User: The target is an acylphosphatase from Methanogenium.

Target sequence: MERDATGVLQRTVGIIVTGRVQHVGFRACVKKTAQNLAVTGVVMNLPDGTVSIRATAEPVILEKFVSLLYSCPRALVRDVRIADETDCVFDGFSIVFAE

Starting minibinder: NNSGLSGKEKERKNMRKKAKFMRALQKLERRMKAGEATKQDYHKLANALMDLVLAGIAEELVKELMKNPKFREPIEEAFRKVKEIMQ

Where does the binder sit?

Expert: Its second and fourth helices face a target helix bearing R27, A28, K31, K32 and Q35, and a neighbouring stretch with S94, I95 and F97. All structures and outcomes here are computed, not measured. Each variant is compared with the reference, the best design so far.

User: What does I to M at position 85 do?

Expert: It is expected to hurt badly. I85, in the binder's fourth helix, nestles against target R27, A28, I95 and F97. With methionine, no reliable complex emerges, perhaps because a flexible chain anchors this design less well.

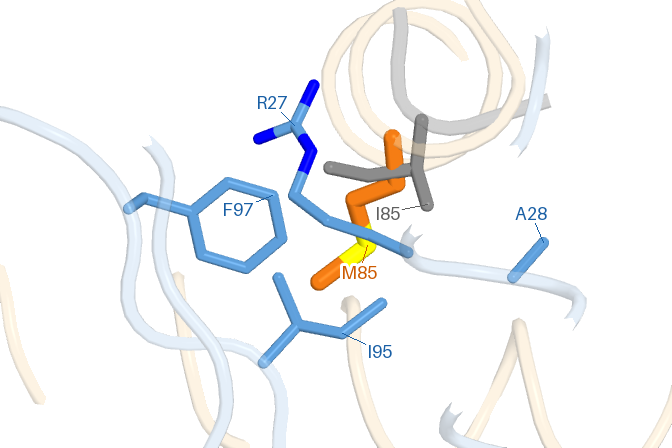
I to M at position 85, overlaid on the reference pose, with the old side chain gray, the new orange, and target R27, A28, I95 and F97 blue. The close-ups each come from a single predicted structure, whose polar contacts are dashed; some don't hold up in repeat predictions, and the text doesn't count them.

User: And L to Q at position 54?

Expert: This comes out far behind in the prediction. The second-helix leucine rests against target K31 and K32, whose hydrocarbon stems probably suit it better than a polar amide. The variant cannot be placed confidently.

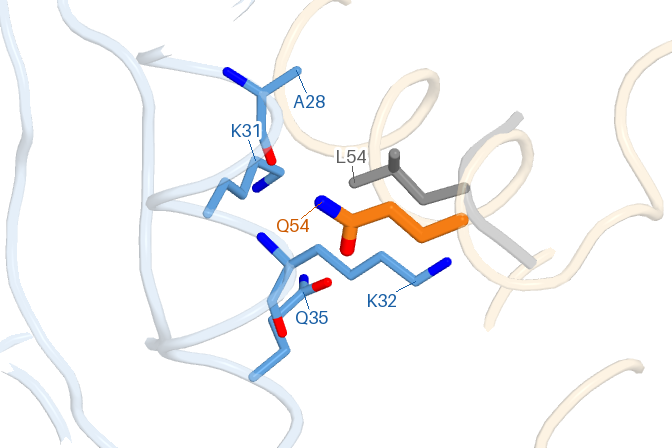
L to Q at position 54, overlaid near target K31 and K32.

User: K to Y at position 81?

Expert: The swap is predicted to strengthen binding and joins the reference. Both side chains reach target F97 from the fourth helix, but tyrosine plausibly offers that ring a broader, uncharged surface.

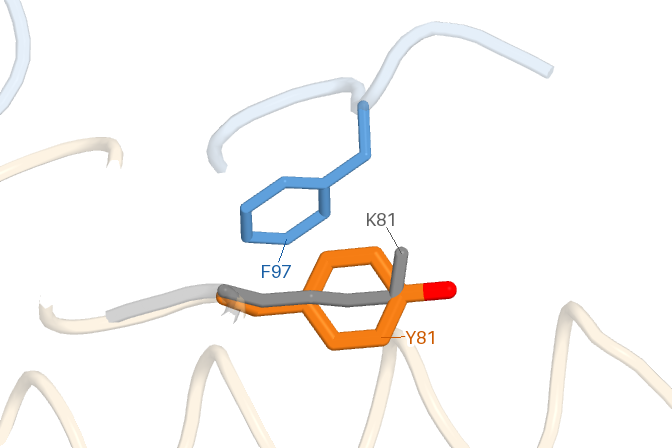
K to Y at position 81, beside target F97.

User: What about A to M at position 46?

Expert: Predicted binding weakens sharply. The second-helix alanine already touches target F97, so there may be no room for methionine, which yields no dependable pose.

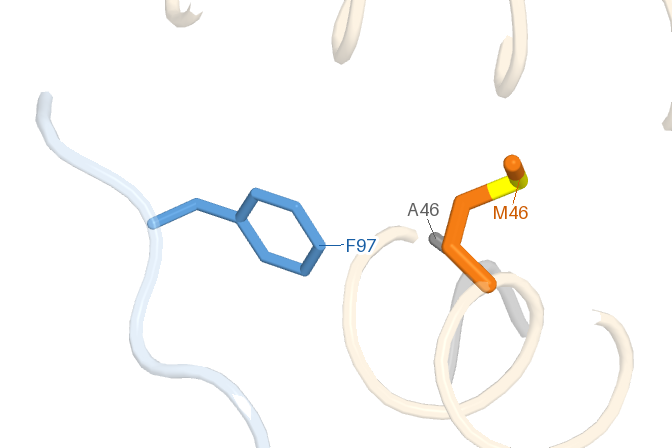
A to M at position 46, overlaid near target F97.

User: Y to A at position 81?

Expert: It is expected to hurt, so tyrosine stays. Alanine still meets target F97, but a methyl group presumably covers less of the ring.

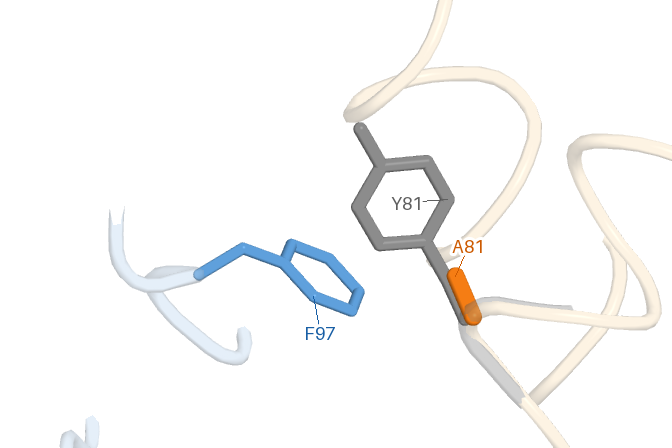
Y to A at position 81, beside target F97.

User: How does I to M at position 85 fare on the current reference?

Expert: It comes out ahead in the prediction and is carried forward. Methionine keeps target I95 and F97 while leaving R27 and A28. Binder K20 gains a salt bridge to target D91, and binder M50 reaches target A28 and I95. Binder A46 and Y81 ease off F97, and binder M86 loses its backbone hydrogen bond to target R74. Only Y81 distinguishes this from the earlier methionine variant, so the swap's effect depends on its neighbour one turn away.

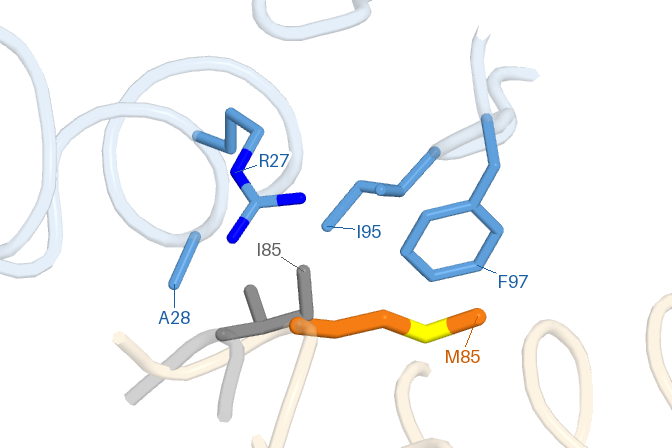
I to M at position 85, with target R27, A28, I95 and F97.

User: N to D at position 47?

Expert: This is predicted to weaken binding. The second-helix asparagine lies against target S94 and I95, hydrogen bonding to K31 and the I95 backbone. Aspartate keeps the backbone bond, forms a salt bridge with K31 and bonds to S94. Losses elsewhere may outweigh that: the bridge to target D91 goes, as does packing against Q35 and K32, although binder Y81 regains target F97.

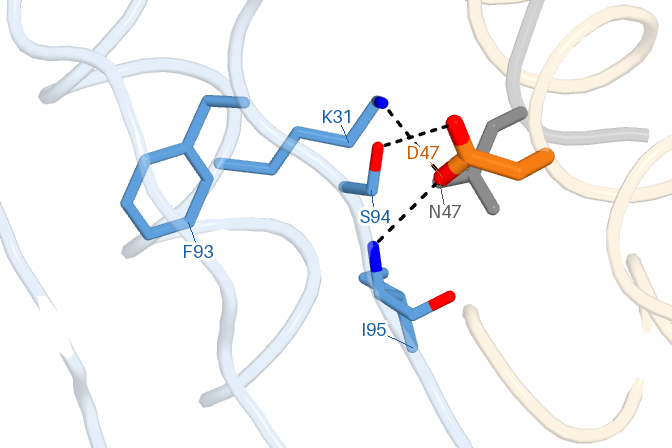
N to D at position 47, with target K31, S94 and I95.

User: D to E at position 51?

Expert: The prediction puts it far behind. From the second helix, either acid pairs with target K31 and hydrogen bonds to Q35. Binder E84 gains a salt bridge to target R27, while the one to target D91 disappears. These contacts don't explain so large a drop, though the longer chain may be strained.

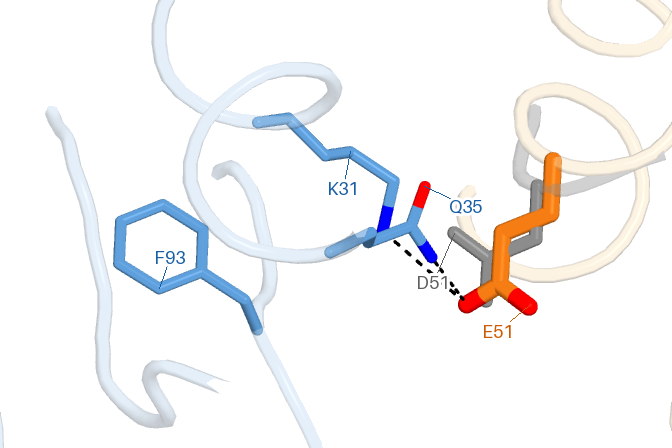
D to E at position 51, with target K31 and Q35.

User: What of H to I at position 43 with N to S at position 47?

Expert: Together they are expected to hurt greatly, leaving the binder's placement uncertain. Binder H43, in the second helix, only grazes target F97, and serine may be too short for asparagine's bond to the target I95 backbone. Neither swap can be blamed alone.

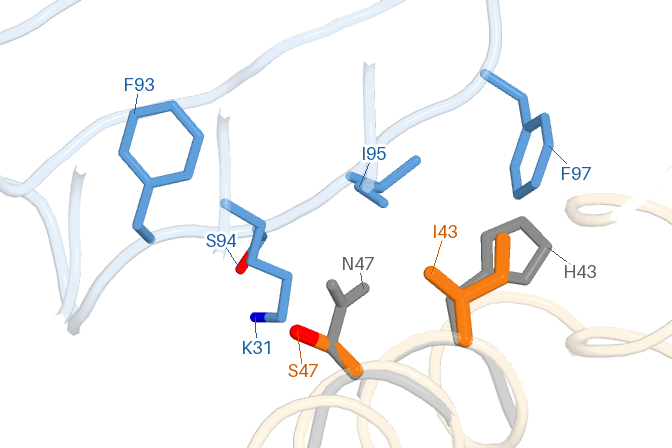
H to I at position 43 and N to S at position 47, overlaid near target S94, I95 and F97.

User: N to Y at position 47 with D to N at position 51?

Expert: This pair falls far behind in the prediction, with no trustworthy pose. Tyrosine could crowd the target strand, and asparagine lacks the charge to pair with target K31, but their effects aren't separated.

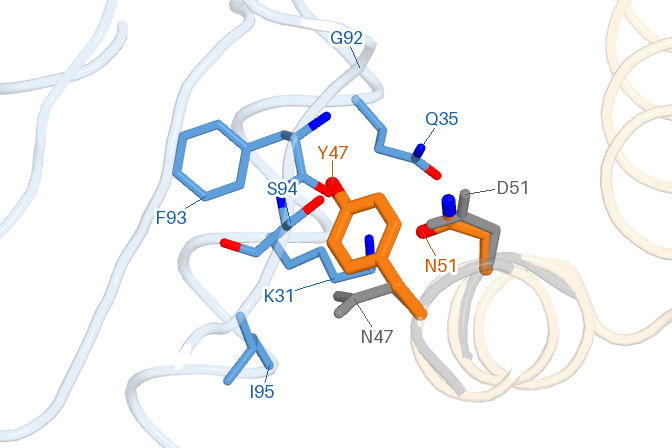
N to Y at position 47 and D to N at position 51, overlaid near target K31, Q35 and I95.

User: N to E at position 47?

Expert: Much weaker binding is predicted. Glutamate keeps the bond to the target I95 backbone, and salt bridges form to target K31 and, from binder E84, to R27. However, binder M50, D51 and L54 lose packing against target I95, Q35 and K32 respectively, suggesting a less snugly seated helix.

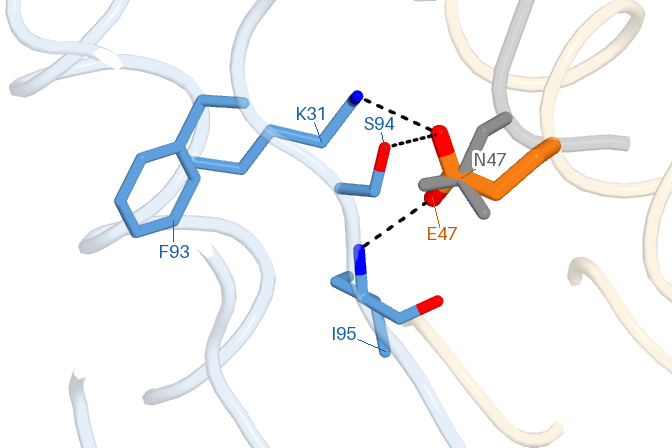
N to E at position 47, with target K31, S94 and I95.

User: M to Q at position 86?

Expert: It is expected to hurt severely. This methionine ends the fourth helix and covers target A28, a nonpolar spot that probably suits an amide poorly. Glutamine gives no convincing complex.

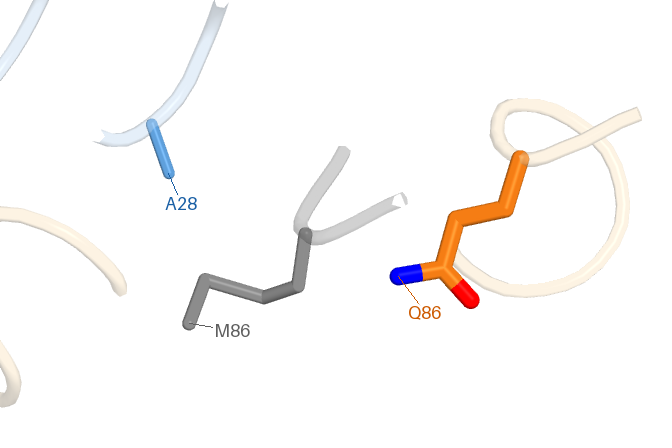
M to Q at position 86, overlaid near target A28.

User: M to L at position 50 with Y to I at position 81?

Expert: The pair is expected to help, and this variant becomes the reference. In the second helix, leucine keeps only target K31 of methionine's partners A28, K31 and I95. Isoleucine presses on target F97, which tyrosine was only brushing. Binder D51 loses packing against target Q35 but keeps the hydrogen bond. Better coverage of F97 may contribute, though neither swap is isolated.

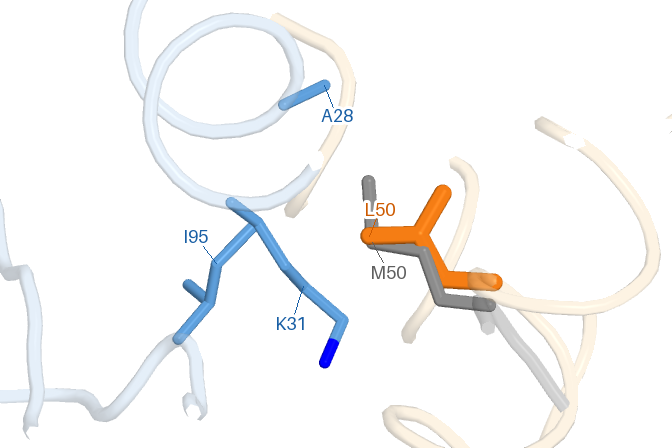
M to L at position 50, with target A28, K31 and I95.

User: L to V at position 50 with L to R at position 54?

Expert: These are predicted to weaken binding greatly, and no reliable pose results. The leucines lie against target K31 and K32. Valine may fall short, arginine may be repelled by the lysines, or both.

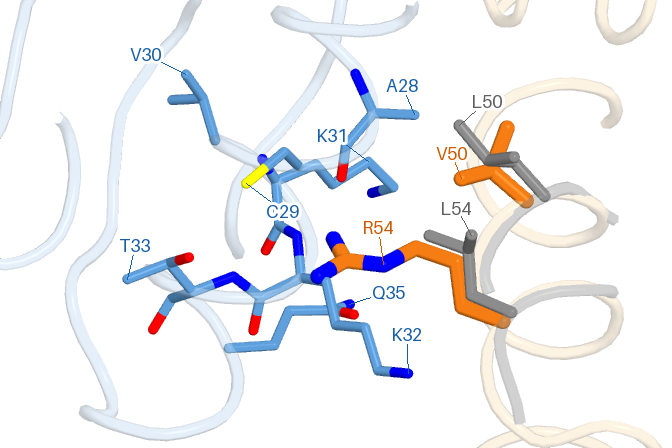
L to V at position 50 and L to R at position 54, overlaid near target K31 and K32.

User: N to H at position 47?

Expert: It lands far behind in the prediction, without a credible placement. A ring probably cannot reproduce asparagine's fit against target S94 and its bond to the I95 backbone.

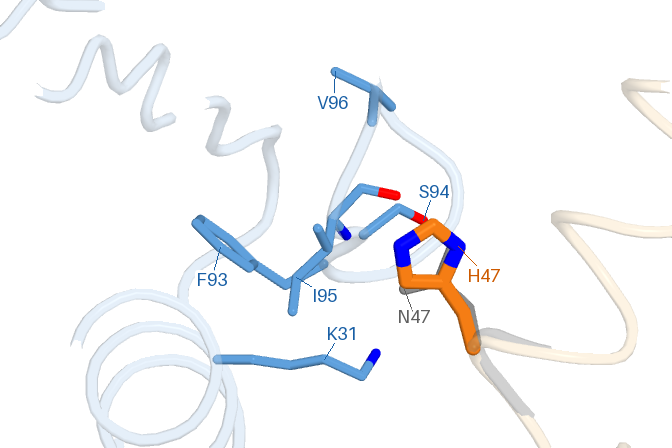
N to H at position 47, overlaid near target S94 and I95.

User: D to Q at position 51?

Expert: The swap is expected to hurt badly. Aspartate engages target K31 and Q35, whereas glutamine leaves the pose unresolved. Lost charge may matter, but glutamate's result suggests length does too.

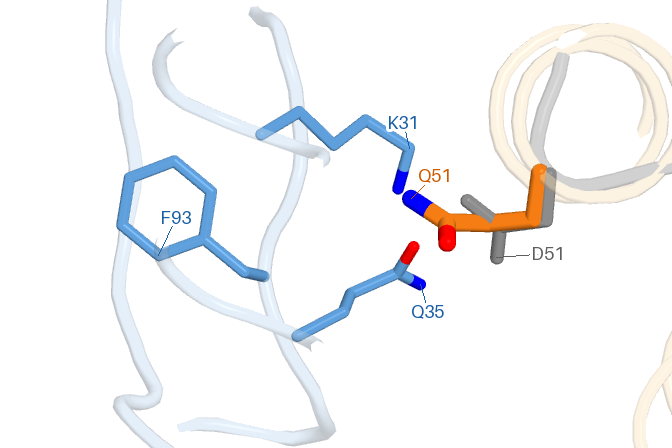
D to Q at position 51, overlaid near target K31 and Q35.

User: Which design is best overall?

Expert: The one carrying L50, I81 and M85, which comes out far ahead of the start in the prediction and has a confidently modelled interface.

Its sequence: NNSGLSGKEKERKNMRKKAKFMRALQKLERRMKAGEATKQDYHKLANALLDLVLAGIAEELVKELMKNPKFREPIEEAFRIVKEMMQ

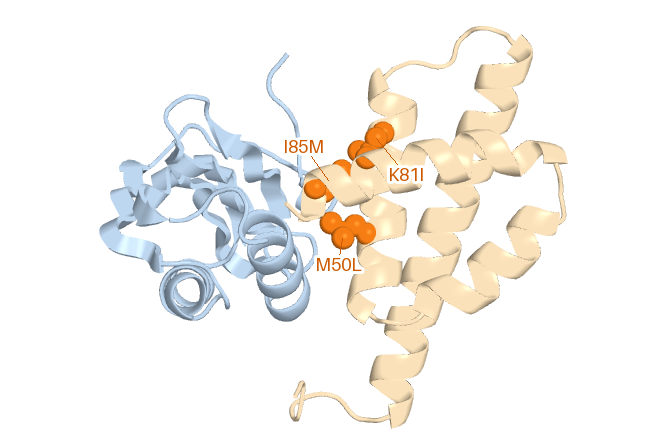
The whole final complex, with the target pale blue, the binder pale orange and side chains that differ from the start as orange spheres.

User: What does this target want from a binder?

Expert: The predictions favor a precise polar core flanked by nonpolar packing. On the binder's second helix, that means N47 bonding to the target I95 backbone, short acidic D51 engaging target K31 and Q35, and leucines at 50 and 54 along target K31 and K32. Binder H43, I81, E84 and M85 surround target F97, with M85 also covering I95, while the backbones of binder E84 and Q87 bond to target R27. Positions 81 and 85 are best judged together, since methionine fares poorly alongside K81.

The predictions disfavor bulk at 46, glutamine at 54 or 86, longer side chains at 51, and acids or histidine at 47, even where an acid adds a salt bridge.